# Designing a minibinder for a UspA domain

A proline sits on an exposed strand of the target, a UspA domain-containing protein from Alphaproteobacteria, and phenylalanines from the starting minibinder rest against it. The 67-residue binder pairs its first strand with this target strand and lays its second helix nearby.

Target sequence: MVIAENKRKLLVIVDDTPECRKSLRFACRRASRTQGTVLMLKVIYPADFQHWLAVEERMRQEAKDDATDLLSRLCHEIKDQWGIETESLIVEGKTDKVVMDLIDKNLDIKILVLGSASGADGPGPLVSQLVGRSSGIRIPVTVVPGDLTDDQIDELS

Starting binder: NSLKIYFDGIITEVTPLPNGKFDYLFEWNGKYYEYIAKTYKEAFLEFAKDRGIELSDETYEFLDEFQ

Modelled complex:
Amino acid sequence: MVIAENKRKLLVIVDDTPECRKSLRFACRRASRTQGTVLMLKVIYPADFQHWLAVEERMRQEAKDDATDLLSRLCHEIKDQWGIETESLIVEGKTDKVVMDLIDKNLDIKILVLGSASGADGPGPLVSQLVGRSSGIRIPVTVVPGDLTDDQIDELS
Amino acid sequence: NSLKIYFDGIITEVTPLPNGKFDYLFEWNGKYYEYIAKTYKEAFLEFAKDRGIELSDETYEFLDEFQ
């Protein structure tokens, strides 16, 4: 049994971008070295359906199916590459609120890992929302640049 | 293209050095403080000591995650 309910968790917000692969690599290497786990969070935005006056159940289900497929692929790849188990969670909502609520309710989440786009200037909108003067996020937020090589990530994790 | 850590109102830029150490550049209250250390924990503790910052037990717990 490799699942431990008390293990320290690194929270990663996932999508289907190359930048996400870099942040996942950082998190997985850190978790492997510290005997922690990775919690992968996929957030489905209500704004992804903004052309509808009300969200169609079929479109919501398709978004959930796509998120499930993404998380399954990532889970398989992580197990193959680093031999660690991951947890997956799909949540509808605004990302900053979803993340803050999850952290508040799960004290085992110790680090939030985010990626940033290559050539990005300054922190992204999500980082600004989470570490802004009124938010008070209580755990460290690590931002992994998307243009780091795998060797550079390995050196830092 | 540096890794950045946002924690406790402090922004830290992390740069690897050739000898297995890291250059930690802390930004706090609009000022910058540079430390060379093997780990984030070492650098952060020295920064806090130099600035007279008292750390909570919760902060010490989180620093162990960044070794």
């Amino acid at each position: 049994m490799v699942i431990a309910e008390n293990k320290r968790k690194l929270l990663v917000i996932v999508d289907d971008t190359p930048e996400c692969r870099k942040s996942l690599r950082f998190a997985c290497r850190r978790a492997s070295r510290t005997q922690g786990t990775v919690l992968m969070l996929k957030v489905i935005y209500p704004a992804d359906f903004q052309h509808w006056l009300a969200v169609e159940e079929r479109m919501r289900q398709e978004a959930k199916d796509d998120a499930t497929d993404l998380l399954s692929r990532l889970c398989h790849e992580i197990k193959d590459q680093w031999g660690i188990e991951t947890e997956s969670l799909i949540v509808e909502g605004k990302t900053d609120k979803v993340v803050m609520d999850l952290i508040d309710k799960n004290l085992d989440i110790k680090i939030l890992v985010l990626g940033s786009a290559s050539g990005a200037d300054g922190p992204g909108p999500l980082v600004s929302q989470l570490v802004g003067r009124s938010s008070g996020i209580r755990i460290p937020v690590t931002v992994v640049p998307g243009d780091l090589t795998d060797d550079q990530i390995d050196e830092l994790s | 293209n540096s890794l950045k850590i946002y924690f406790d109102g402090i922004i830290t830029e992390v740069t690897p050095l050739p000898n297995g150490k890291f250059d930690y550049l802390f930004e706090w209250n609009g000022k910058y403080y540079e430390y060379i250390a093997k780990t984030y924990k070492e650098a952060f503790l020295e920064f806090a000591k130099d600035r007279g910052i008292e750390l909570s037990d919760e902060t010490y717990e989180f620093l162990d995650e960044f070794q």

All structures and outcomes here are predicted by computation, and none is measured. Each candidate mutates the baseline, meaning the best binder so far.

## The paired strands and their flanks

The first candidate carries E58A, in the second helix, where the glutamate forms a salt bridge with target R138. It is expected to make little difference. A58 has no lasting target contact, so the bridge seems dispensable.

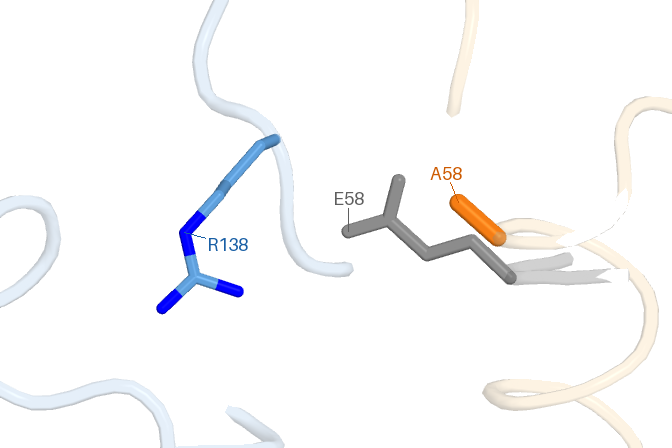
E58A beside target R138, with the old side chain gray, the new one orange and the target blue. The close-ups each come from a single predicted structure, whose polar contacts are dashed; the text counts only contacts that most of the models share.

L3H and P16H come together. Loop residue L3 lies against target F26, T142 and L156, and P16, on the second strand, meets target E155 and L156. The pair is expected to hurt badly. No reliable binding arrangement emerges; polar histidines may suit this largely hydrophobic patch poorly, though neither is tested alone.

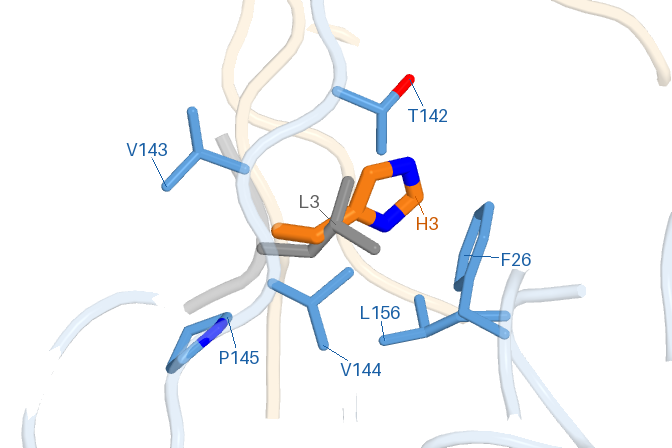
L3H with target F26, T142 and L156.

Y6V shrinks a first-strand residue that touches target V127, V131 and V143 and shares a backbone hydrogen bond with target V141. This is expected neither to help nor to hurt. Valine keeps the backbone bond and the contact with target V127, which may be enough, although binder E61 loses its salt bridge to target K110.

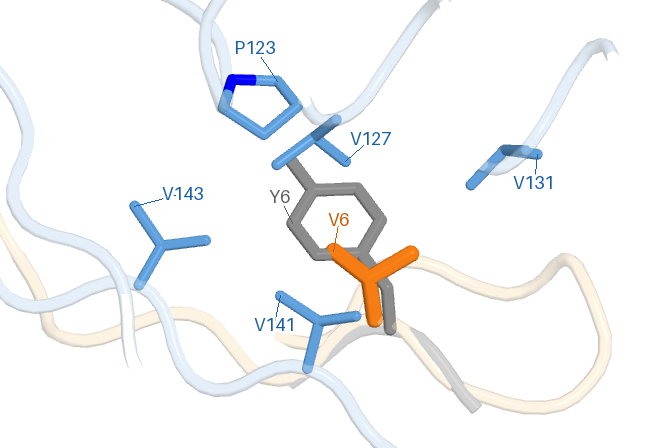
Y6V with target V127, V131, V141 and V143.

Next door, I5M replaces an isoleucine that only grazes target P140, V141 and T142. The change is expected to hurt severely. Methionine contacts target T142, but the binder shifts: E58 loses target R138, and F62 loses target K110 and I139. The β-branched isoleucine may help hold the strand in position.

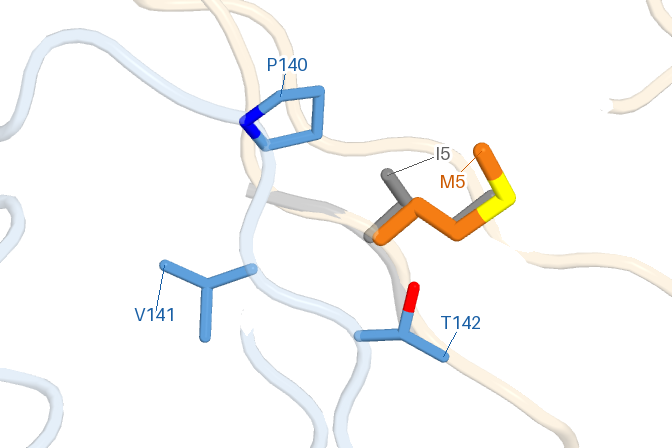
I5M with target P140, V141 and T142.

I5Y changes the same lightly engaged residue, while P16G removes the proline resting on target E155 and L156. Together they are expected to hurt greatly. The binder cannot be placed with confidence, and either a bulky tyrosine or a flexible glycine could be responsible.

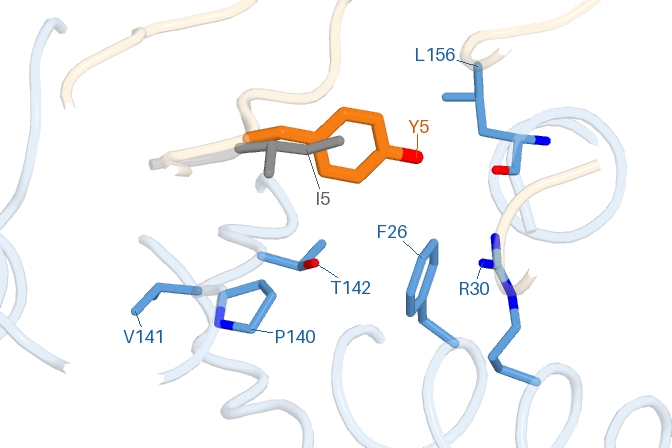
I5Y with target F26, R30 and P140 to T142.

L3V shortens the leucine beside target F26, T142 and L156, and Y6V again removes the ring near target V127, V131 and V143. This candidate is expected to hurt badly, and it yields no dependable complex. Since Y6V alone is tolerated, the likely cause is valine's shorter reach at position 3, by itself or in combination.

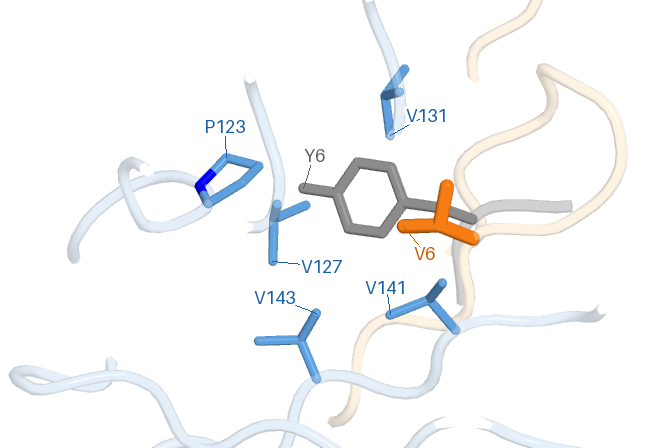
Y6V with target P123, V127, V131, V141 and V143.

F22N replaces a third-strand ring lying on target E155 and L156, and E61D shortens the helix residue that bridges to target K110. The pair is expected to help, and it becomes the baseline. N22 only brushes target L156, and D61 has no steady partner. These reduced contacts do not explain the gain, and neither mutation can be credited alone.

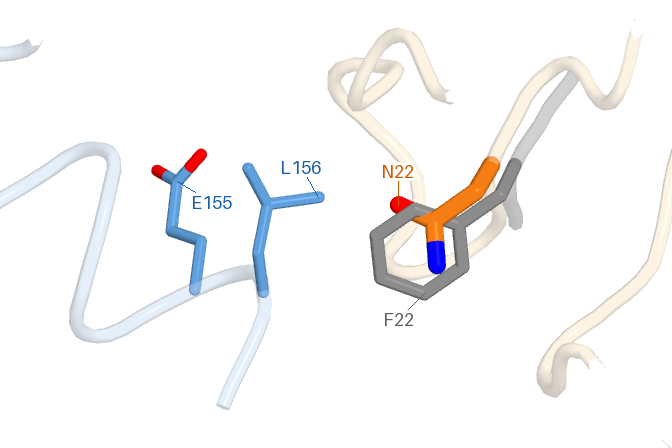
F22N with target E155 and L156.

## The first strand and the neighboring hydrophobic patch

K4R alters a residue whose backbone hydrogen-bonds to target V143, while F7W enlarges the ring against target I139 and P140. The combination is expected to hurt severely. R4 keeps the backbone bond, W7 adds target R138, and L3 gains target V144, but F62 loses target K110 and I139. The larger ring may crowd the binder's helix, though this candidate cannot separate the mutations.

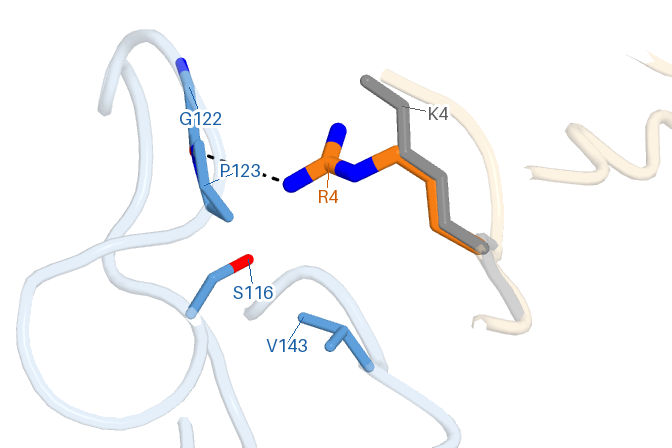
K4R with target S116, G122, P123 and V143.

K4R is then made alone, at the same pairing with target V143. It is expected to hurt, though less, suggesting that F7W adds to the previous loss. The backbone bond survives, but F7 loses target I139, so arginine may disturb how the strand sits.

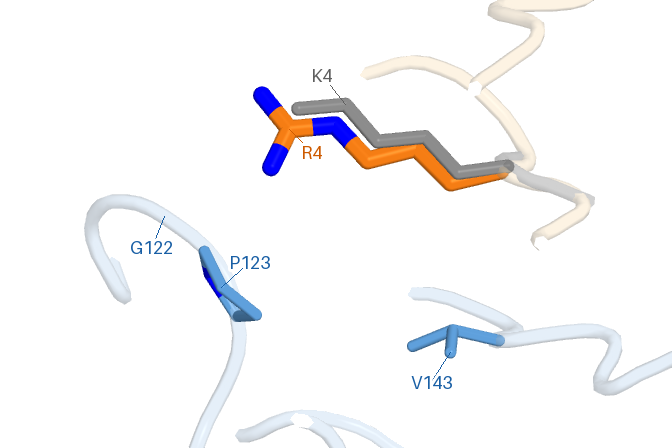
K4R with target G122, P123 and V143.

Another candidate joins K4R, opposite target V143, with V14I, where valine touches target L156. This is also expected to hurt. R4 keeps its bond and now leans on target V143, I14 retains target L156, and L3 reaches target V144. The extra packing apparently fails to offset the arginine.

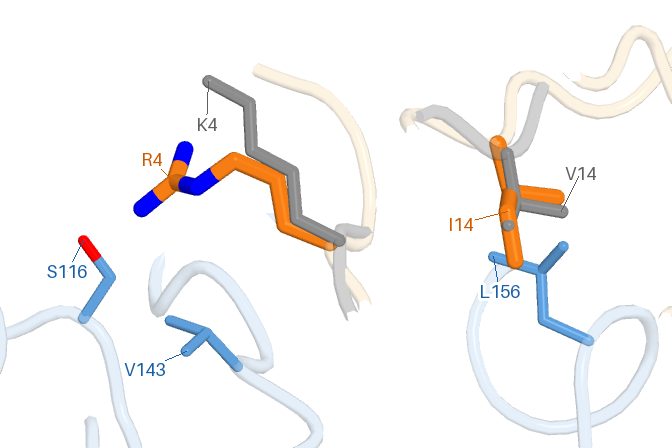
K4R and V14I with target S116, V143 and L156.

K4Y puts a ring in place of the lysine paired with target V143. The substitution is expected to hurt. The backbone bond remains, and the contacts leave the preference for lysine unexplained.

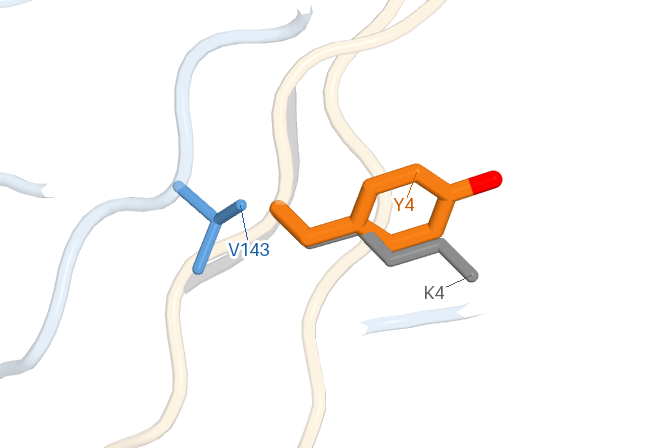
K4Y with target V143.

L3I and V14I reshape residues that both meet target L156, with L3 also touching target F26 and T142. Together they are expected to hurt. I3 trades target T142 for L148, and I14 only skims target L156. This patch probably responds to shape as well as hydrophobicity.

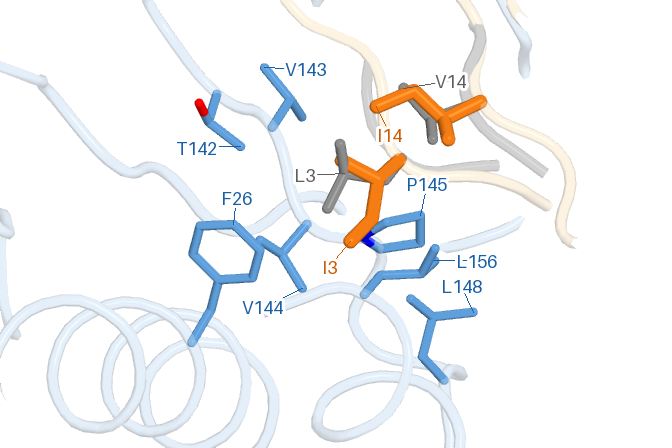
L3I and V14I with target F26, T142, L148 and L156.

## The second helix and the chain ends

D64N neutralizes a residue in faint contact with target R8, and F66Q replaces a ring seated on target I111 and P140. The pair is expected to hurt greatly. N64 has no stable contact, Q66 keeps only target I111, and binder E65 loses that same partner. Lost aromatic packing is a plausible cause, but the charge change may contribute.

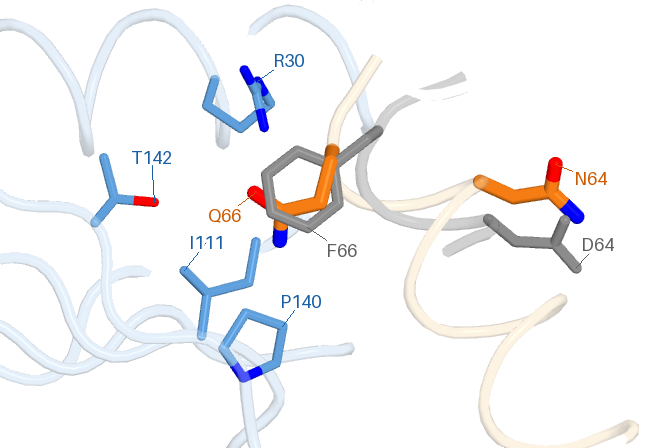
F66Q and D64N with target R30, I111, P140 and T142.

At the amino terminus, N1M replaces an asparagine that lies against target P145 and D147 and hydrogen-bonds to the latter. It is expected to hurt badly. Methionine touches both residues without forming the bond, which probably matters more than a new one from the binder's Q67 backbone to target R33.

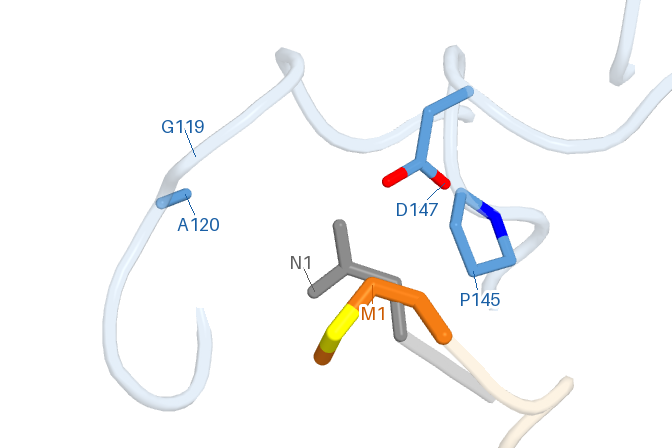
N1M with target G119, A120, P145 and D147.

E65M removes a helix glutamate that forms a salt bridge with target R8, touches target K110 and I111, and bonds through its backbone to target R30. The mutation is expected to help and joins the baseline. M65 keeps the backbone bond and nestles among target R8, K9, L10, K110 and I111. Elsewhere, D64 bridges to target R8, D61 meets target K110 and I5 meets target T142, while F62 loses target I139. Methionine likely suits the hydrophobic residues and the nonpolar stems of the basic ones, while D64 takes over the charge pairing.

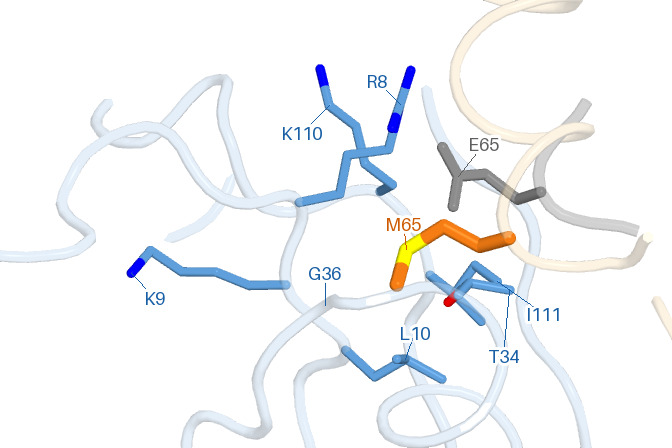
E65M with target R8, K9, L10, K110 and I111.

E58A again removes the bridge to target R138, now alongside Q67Y, at a residue whose backbone bonds to target R30. Little change is expected, and the baseline stays. A58 has no steady partner, while Y67 keeps its bond, adds one to the backbone of target R33 and touches target T34. These peripheral contacts seem to count for little.

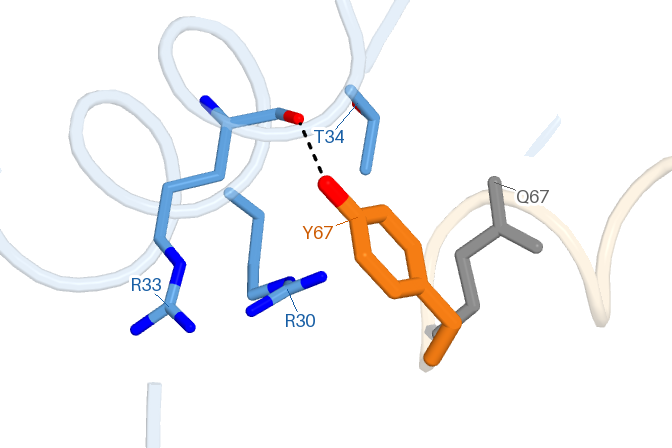
Q67Y with target R30, R33 and T34.

N1Q lengthens the amide that touches target P145 and hydrogen-bonds to target D147. This is expected to hurt. Q1 retains only target P145, while Y6 loses target V131 and F7 loses target I139. As with methionine, the hydrogen bond disappears, suggesting that asparagine's length matters along with its polarity.

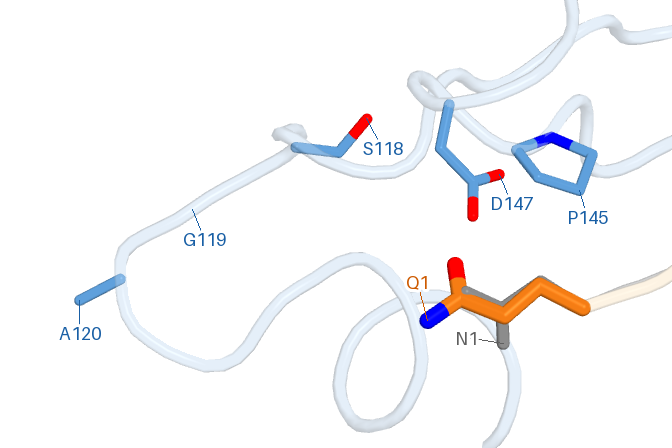
N1Q with target S118 to A120, P145 and D147.

I5M and F7L alter the first strand, where I5 now contacts target T142 and F7 rests on target I139 and P140. The pair is expected to hurt severely. The binder sits differently, with M5 grazing target L89 and L7 lacking a steady contact. I5M alone shifts the starting design, so it may be responsible here too; the share of F7L is unknown.

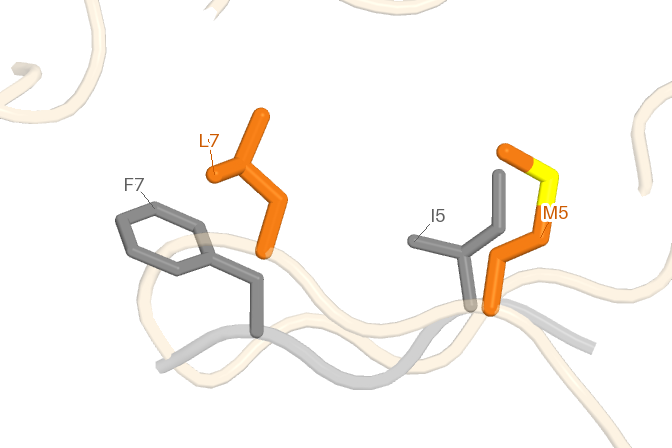
I5M and F7L, with the old binder laid onto the new pose and no target residue close enough to draw.

## The whole interface

The best design carries F22N, E61D and E65M. It is predicted to be far better than the start, with a confidently modelled interface.

Final binder: NSLKIYFDGIITEVTPLPNGKNDYLFEWNGKYYEYIAKTYKEAFLEFAKDRGIELSDETYDFLDMFQ

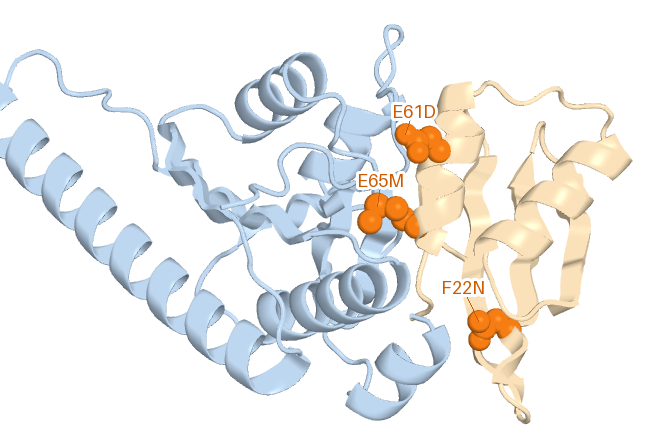
The final complex, with the target pale blue, the binder pale orange and the mutated side chains as orange spheres.

The predictions favor a binder strand whose positions 4 and 6 pair with the backbone of target V143 and V141. Among the residues tried, they prefer lysine at 4, isoleucine at 5 and phenylalanine at 7, while position 6 accepts tyrosine or valine. At one end, they favor N1 for its hydrogen bond to target D147, and L3 against target F26, T142 and L156, with binder V14 and P16 alongside.

On the helix, the favored arrangement has F62 and F66 against target P140, a flexible hydrophobic side chain at 65, and acidic D61 and D64 near the basic patch of target R8 and K110. The binder's E58 salt bridge appears optional, as does its ring at 22 when E61D is present. The predictions argue against longer side chains at 1, arginine or tyrosine at 4 and methionine at 5. On the less direct evidence of paired mutations, they also discourage replacing L3, F7, P16 or F66.